The target is a tRNA-specific adenosine deaminase from Methanomicrobia, possibly just one domain of the enzyme. The site combines a strand (Lys91 to Val94), its flanking loops, and a helix bearing Tyr78, Ala81, Val84 and Val85.

Target sequence: MDRFMKSAIEEATKGLSEGGIPIGSVLVKESRIIGKGHNQRIQKSDPMAHAEIDCLRNAGRIGSYKDTVLYSTLMPCYLCAGAVVQFGIKKVVVGESRTFEGALQ

Starting binder, 78 residues: NEYEEDPNTLIFIIEPGASWELVIEGLSEYVDSEEQYIELKKLESALKEMEENPNIEHIEVFLNFKKHRLRFEIVKKQ

Folding the sequences together gives this model.
């Protein structure tokens, strides 16, 4: 398993331990994680608090999101995909979602 | 390549651990023609094969947000 996807899974696990939906994301630039996040819709009572959005907010103002890769434990919805495209992020790696499949229902 | 230079195309790299049901559900909202729905069904079959075939490293999905056009490639190990 890719080490960046492993980090996204760690974020999802952290979200689950908080009583939330276990979805995690990390943003990678030049082989370094520059942002991490997990779904906080339950924890913060915030319908916008998707894992991808949390990740981008935590990465913050980095000058340019070009040449970054977003790793996510779940296929982004069109809200998050829109943000990804708007930021100029070209690639999204989608991976480990079966570990949490029951909790995502 | 054509997809990497198109600002309206997003590249999804789908790893073997991903749920094919959830990937297809997520992608179905982006396609709106019978031709593209047929492509989505081919992708579904490819994703199911990836769960059982260790020679498949990942599947790349190219989604054009403006044209609602989906294409994919199966990437095998070595």
């Amino acid at each position: 398993m890719d080490r960046f996807m492993k980090s996204a899974i760690e974020e999802a696990t952290k979200g689950l331990s908080e009583g939330g939906i276990p979805i995690g994301s990390v943003l990678v630039k030049e082989s370094r994680i520059i942002g991490k996040g997990h779904n906080q819709r339950i924890q913060k009572s915030d319908p916008m608090a998707h894992a991808e959005i949390d990740c981008l907010r935590n990465a913050g103002r980095i000058g340019s999101y070009k040449d970054t890769v977003l790793y996510s434990t779940l296929m982004p919805c069109y809200l998050c995909a829109g943000a990804v495209v708007q930021f100029g992020i070209k690639k999204v790696v989608v991976g480990e979602s079966r570990t949490f499949e029951g909790a995502l229902q | 390549n054509e997809y990497e230079e198109d600002p309206n195309t997003l590249i999804f790299i789908i790893e073997p651990g991903a749920s094919w049901e959830l990937v297809i559900e997520g992608l179905s909202e982006y396609v709106d023609s019978e031709e593209q729905y047929i492509e989505l069904k081919k992708l579904e079959s490819a994703l199911k094969e990836m769960e059982e075939n260790p020679n498949i490293e990942h599947i790349e999905v190219f989604l054009n947000f403006k044209k609602h056009r989906l294409r994919f490639e199966i990437v095998k190990k070595q």

All structures and effects on binding here come from computation, not experiment. The binder's first strand pairs with the target's strand through backbone hydrogen bonds. Mutations are always in the binder, and each mutant is compared with the parent, the best design so far.

## Mutant 1

Glu15→Asp shortens a residue lying against target Val93, and Tyr30→His replaces a ring that hydrogen-bonds to the target backbone at Pro76, Cys77 and Tyr78. Predicted binding is about the same. Asp15 loses Val93, and His30 packs on Cys77 and Tyr78 without those bonds, so they may be dispensable.

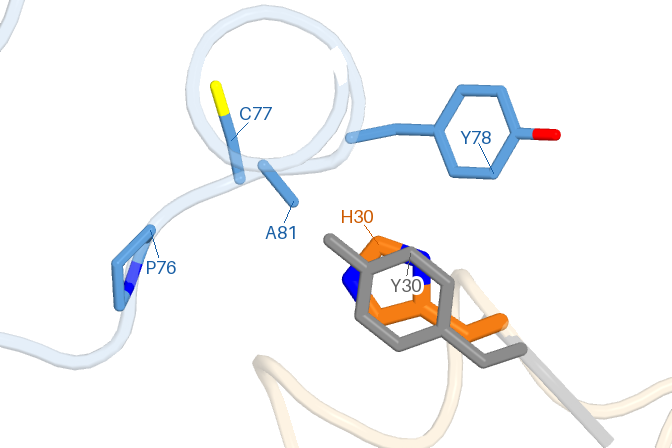
Tyr30→His near target Pro76, Cys77, Tyr78 and Ala81, with the old side chain gray, the new one orange and target residues blue. Throughout, dashed lines are the polar contacts of just the one model drawn; some don't hold up in repeat predictions, and the text doesn't count them.

## Mutant 2

Ala18→Gly removes a methyl group resting on target Val94 and Gly95. The prediction hardly moves. New backbone hydrogen bonds from binder Gly17 and Gly18 to target Arg98 may offset the lost packing.

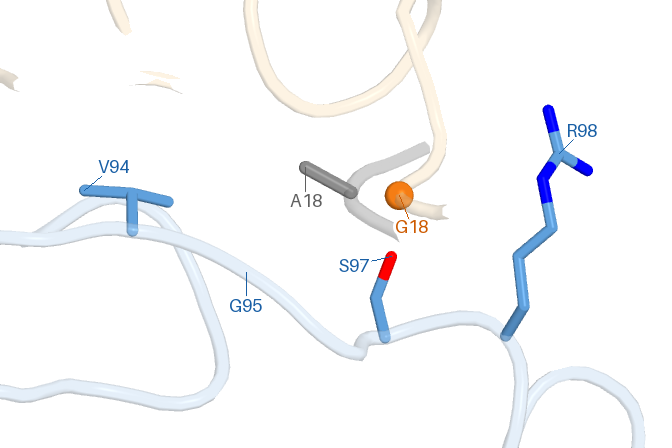
Ala18→Gly beside target Val94, Gly95, Ser97 and Arg98.

## Mutant 3

Glu4→Gln alters a residue grazing target Lys90, while Ile14→Tyr enlarges one packed on Val94. This mutant is predicted to bind more weakly. Tyr14 still meets Val94, but binder Glu15 loses its backbone bond there, suggesting that the ring disturbs strand pairing.

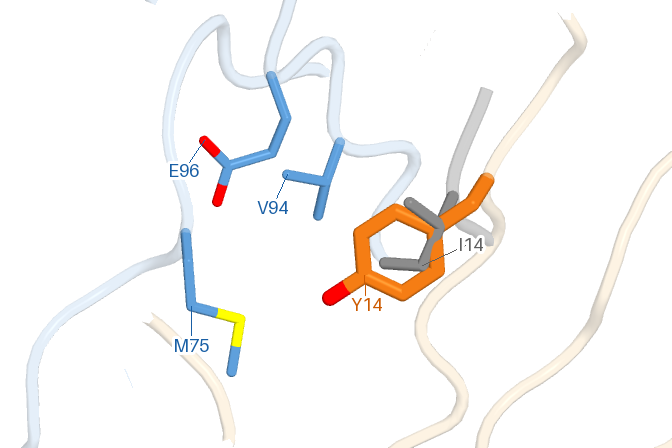
Ile14→Tyr with target Met75, Val94 and Glu96.

## Mutant 4

Ile11→Trp changes a strand residue lying on target Lys91, and Val23→Ala trims one that brushes Met75 and Val94. Weaker binding is predicted. Trp11 keeps the old contacts without adding any, and binder Ile14 shifts from Val94 to Met75. Either mutation could be responsible.

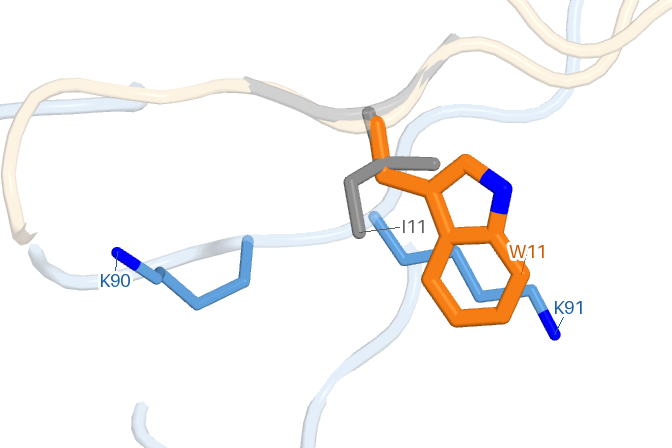
Ile11→Trp beside target Lys90 and Lys91.

## Mutant 5

Glu4→Ala, Ile11→Tyr and Leu22→Gln come together. Glu4 grazes target Lys90, Ile11 pairs with the backbone of Lys90 and Val92, and Leu22 packs on Leu74. The mutant is predicted to bind much more weakly. Binder Tyr11 and Thr9 both lose their bonds to Lys90, so the pairing may fray, and polar Gln22 probably suits Leu74 less well.

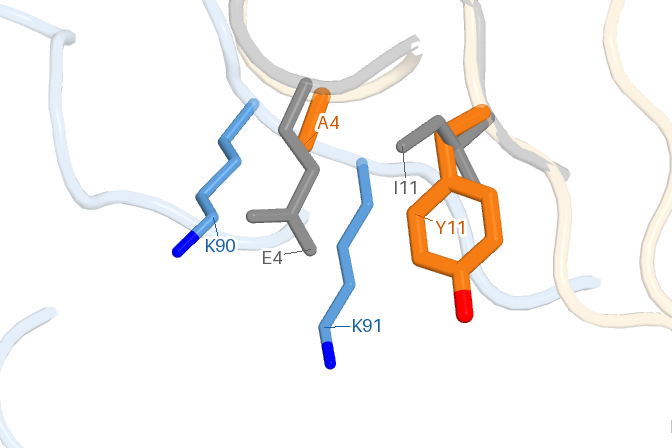
Ile11→Tyr and Glu4→Ala near target Lys90 and Lys91.

## Mutant 6

Thr9→Glu affects a residue bonded to target Lys90, while Ala18→Ser and Val23→Met enlarge two near Val94. Predicted binding falls sharply. Glu9 loses the bond, Ser18 hydrogen-bonds to the Val94 backbone, and Met23 presses on Val94 and Glu96. Binder Ile14 and Glu15 lose their hold on Val94, which suggests crowding.

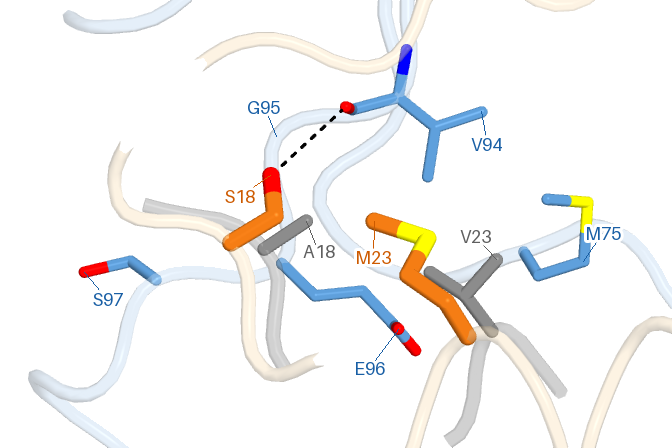
Ala18→Ser and Val23→Met around target Met75 and Val94 to Ser97.

## Mutant 7

Glu51→Arg reverses a charge that forms a salt bridge with target Arg98. The mutant is predicted to bind about as tightly as the parent. Arg51 packs on Arg98 despite their like charges, so the bridge seems to contribute little.

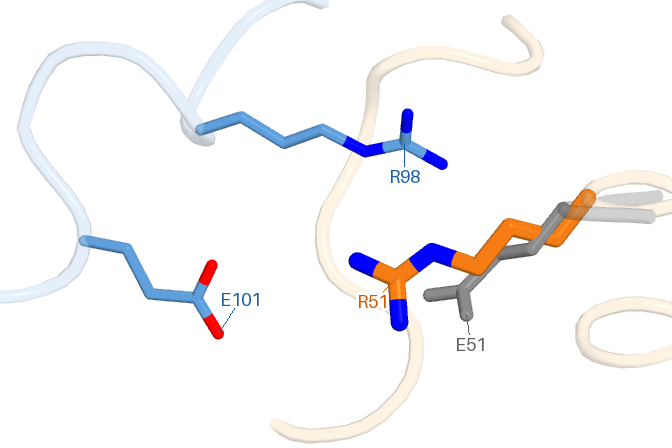
Glu51→Arg near target Arg98 and Glu101.

## Mutant 8

Phe12→Ala removes a ring from target Met75, Pro76 and Val92, and Phe65→Glu removes another from Ala81 and Val85. Far weaker binding is predicted, and the binder cannot be placed reliably. Stripping two nonpolar contacts and offering a charge to a greasy surface are likely causes.

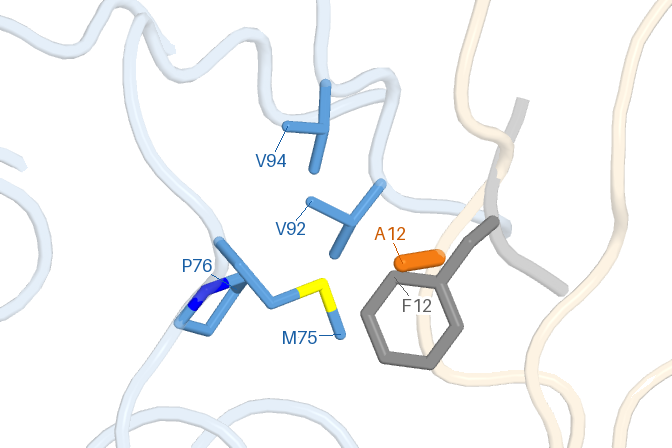
Phe12→Ala with target Met75, Pro76, Val92 and Val94.

## Mutant 9

Ala18→Arg puts a long, charged side chain where a methyl touches target Val94 and Gly95. It is predicted to bind more weakly. Arg18 lies on Gly95 and Glu96, while binder Leu10 and Glu15 lose packing. Since glycine is tolerated, size may be the problem.

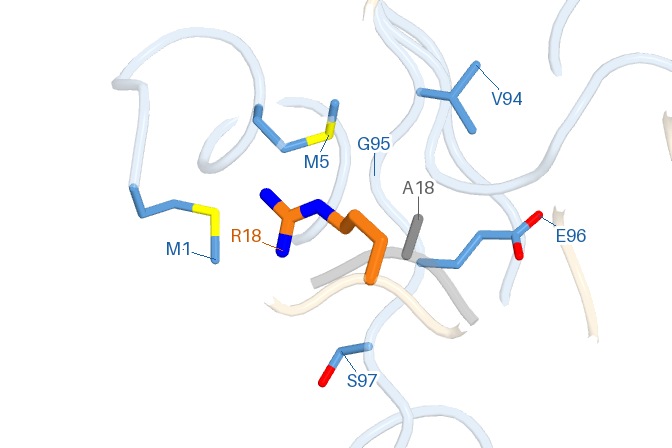
Ala18→Arg near target Met1, Met5 and Val94 to Ser97.

## Mutant 10

The mutations are Leu10→Asn, Ile14→Val and Phe65→Val. Leu10 packs on target Val84, Val85, Lys90 and Val92, Ile14 on Val94, and Phe65 on Ala81 and Val85. Predicted binding is much weaker. Asn10 trades its packing for a hydrogen bond to the Ile89 backbone, and both valines scarcely reach the target, probably leaving nonpolar surface uncovered.

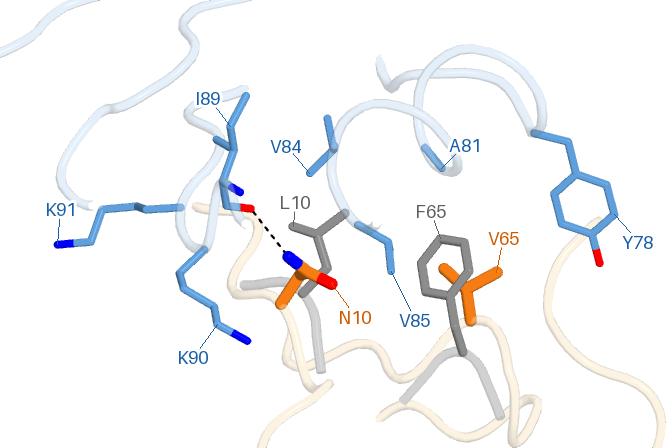
Leu10→Asn and Phe65→Val facing target Tyr78, Ala81, Val84, Val85 and Ile89.

## Mutant 11

Glu21→Lys reverses a charge that pairs with target Arg98 but also lies near Glu101. Predicted binding is essentially unchanged. The salt bridge goes, but so does the repulsion, and the binder backbone at Pro16 and Ala18 now bonds to Arg98. These effects may cancel.

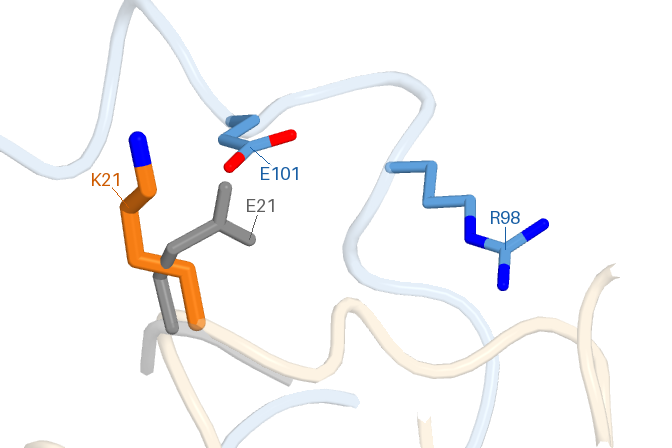
Glu21→Lys near target Arg98 and Glu101.

## Mutant 12

Pro7→Leu changes a residue skimming target Val85 and Lys90, and Ala18→Leu enlarges the one on Val94 and Gly95. The pair is predicted to bind far more weakly. Leu18 spreads across Val94 to Ser97, and Leu7 bonds to Lys90 while binder Asp6 and Thr9 let go. Bulk at 18 or a rearranged loop could explain the loss.

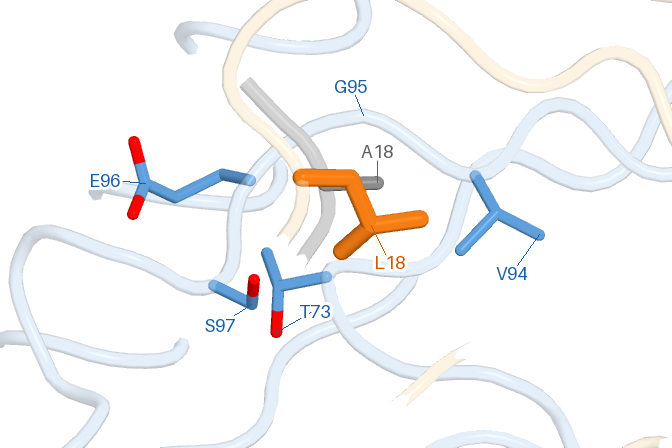
Ala18→Leu against target Thr73 and Val94 to Ser97.

## Mutant 13

Asp6→Thr replaces a residue with a backbone bond to target Lys90, and Leu27→Val shortens one on Met75. Binding is predicted to weaken. Val27 still reaches Met75, but neither Thr6 nor binder Thr9 holds Lys90, a plausible source of the loss.

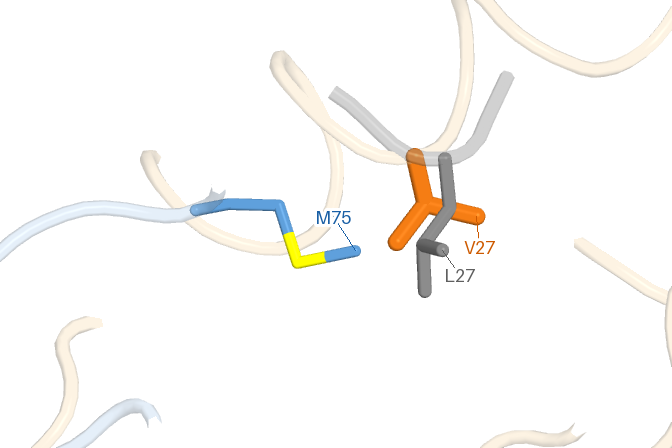
Leu27→Val beside target Met75.

## Mutant 14

Glu15→Leu replaces an acid that packs on target Val93, pairs with the Val94 backbone and sits near Asp2. The mutant is predicted to bind more tightly and becomes the parent. Leu15 keeps the backbone bond and packs on target Met5, Val93 and Gly95. Aspartate in mutant 1 also escaped the repulsion from Asp2 without a gain, so the added nonpolar packing probably matters.

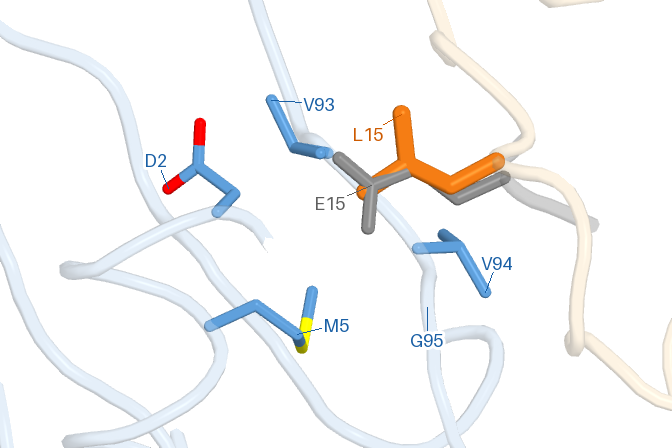
Glu15→Leu among target Asp2, Met5, Val93, Val94 and Gly95.

## Mutant 15

Ser19→Asn, Glu29→Gln and Val31→Pro are combined. Ser19 has a backbone bond to target Ser97, Glu29 bonds to and packs on Tyr78, and Val31 makes no lasting contact. Tighter binding is predicted, and all three are carried forward. Asn19 adds a hydrogen bond to target Glu101, Gln29 keeps only its packing, and binder Tyr30 loses its bonds to Pro76 and Cys77. The new bond may help, or Pro31 may stiffen its loop, but neither is isolated.

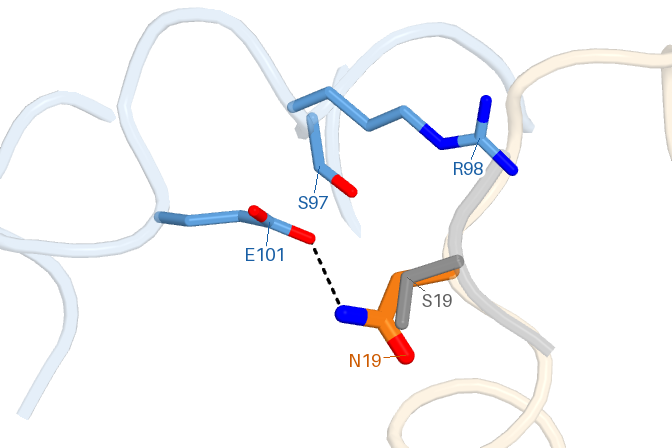
Ser19→Asn near target Ser97, Arg98 and Glu101.

## Mutant 16

Asp6→Leu alters the residue bonded to target Lys90, and Tyr30→Phe takes the hydroxyl from a ring on Tyr78. This mutant is predicted to bind much more weakly. Leu6 moves to target Gln86, Phe30 loses steady contact, and binder Thr9 releases Lys90. As in mutant 13, replacing Asp6 may unsettle this end of the strand.

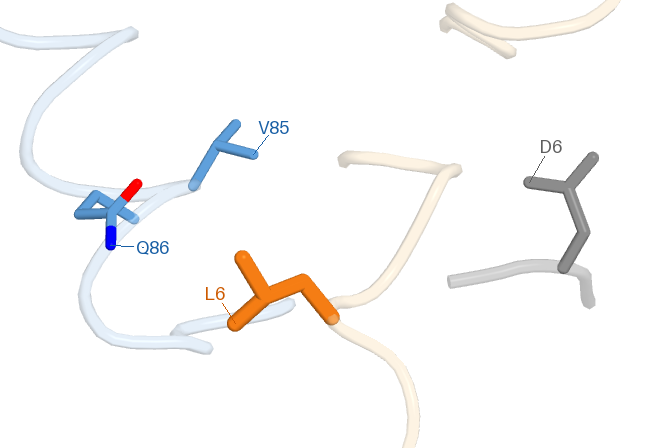
Asp6→Leu near target Val85 and Gln86, with the old binder overlaid on the new pose.

## Mutant 17

Phe12→Met swaps the ring on target Met75, Pro76 and Val92 for a flexible chain. Predicted binding drops steeply. Met12 reaches only Met75, and binder Leu10 comes off Val84 and Val85. Nonpolar character alone seems insufficient without the ring's breadth and rigidity.

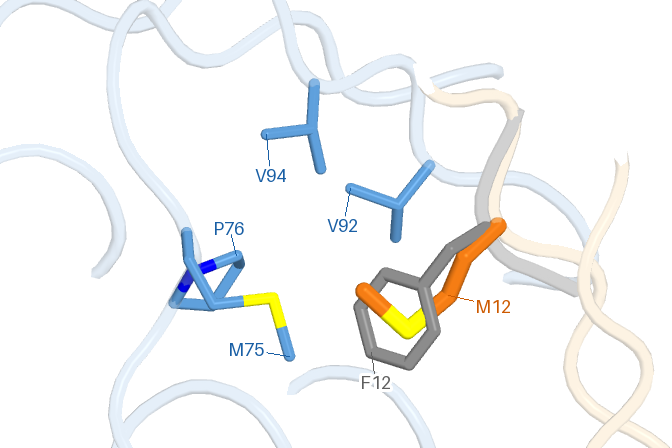
Phe12→Met with target Met75, Pro76, Val92 and Val94.

## Mutant 18

Glu5→Lys and Tyr37→Lys change two residues with no lasting target contact. The mutant is predicted to bind more tightly and becomes the parent. Neither lysine makes steady contact either, so the interface offers no explanation.

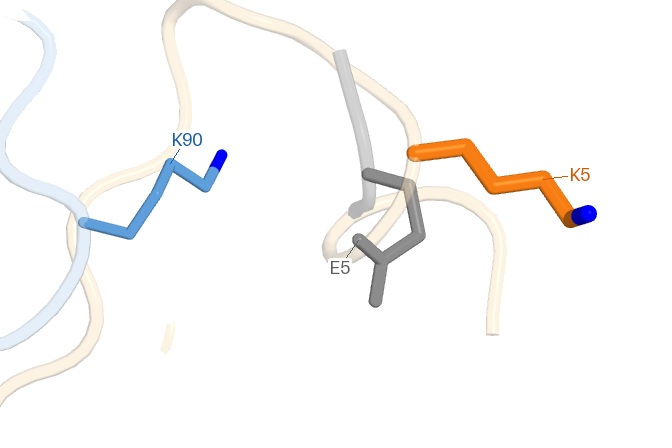
Glu5→Lys near target Lys90.

## Mutant 19

Val23→Leu enlarges a residue that brushes target Met75 and Val94. Much weaker binding is predicted. Leu23 packs on Met75, but binder Phe65 loses Tyr78 and Val85, and His68 loses its hydrogen bond to Tyr78. The extra bulk may tilt the binder away from the target's helix.

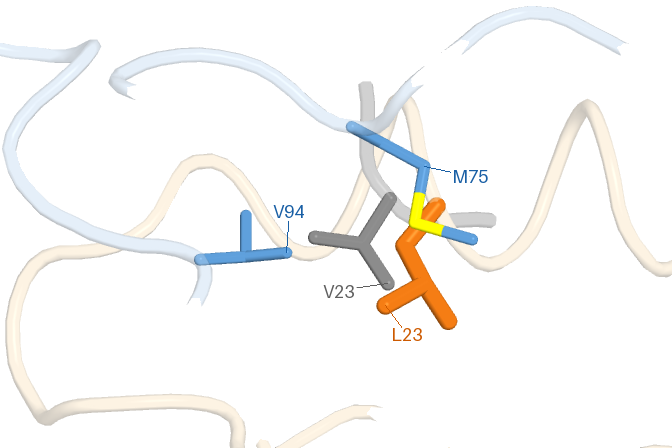
Val23→Leu beside target Met75 and Val94.

## What the target asks of a binder

The best design is mutant 18, carrying Glu5→Lys, Glu15→Leu, Ser19→Asn, Glu29→Gln, Val31→Pro and Tyr37→Lys. It is predicted to bind far more tightly than the starting binder, with a confidently modelled interface.

Final binder: NEYEKDPNTLIFIILPGANWELVIEGLSQYPDSEEQKIELKKLESALKEMEENPNIEHIEVFLNFKKHRLRFEIVKKQ

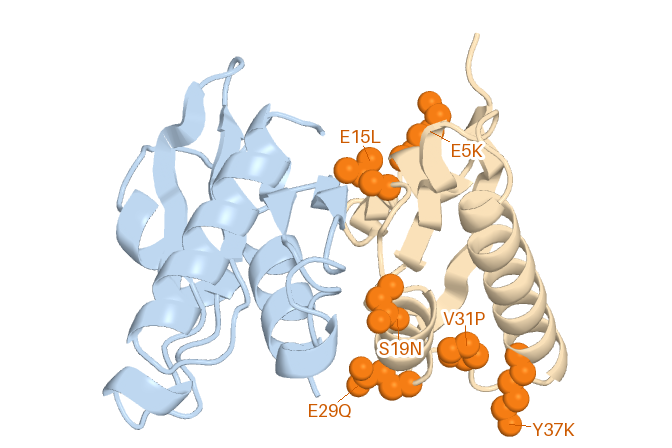
The final complex, with the target pale blue, the binder pale orange and side chains that differ from the start as orange spheres.

The predictions favor a binder strand paired with the target backbone at Lys90, Val92 and Val94, with binder Asp6 and Thr9 holding the Lys90 end. Well-fitted nonpolar side chains carry the interface. The clearest cases are the Phe12 ring on target Met75, Pro76 and Val92, and Leu15 on Val93 and Gly95. Combined mutations also support keeping binder Leu10 and Phe65 against the target's helix, and isoleucine at 11 and 14.

The predictions favor a small residue at binder position 18 and valine at 23, while the salt bridges to target Arg98 appear individually optional. They argue against extra bulk near target Val94, smaller or polar replacements on the nonpolar patches, and changes that loosen the strand pairing.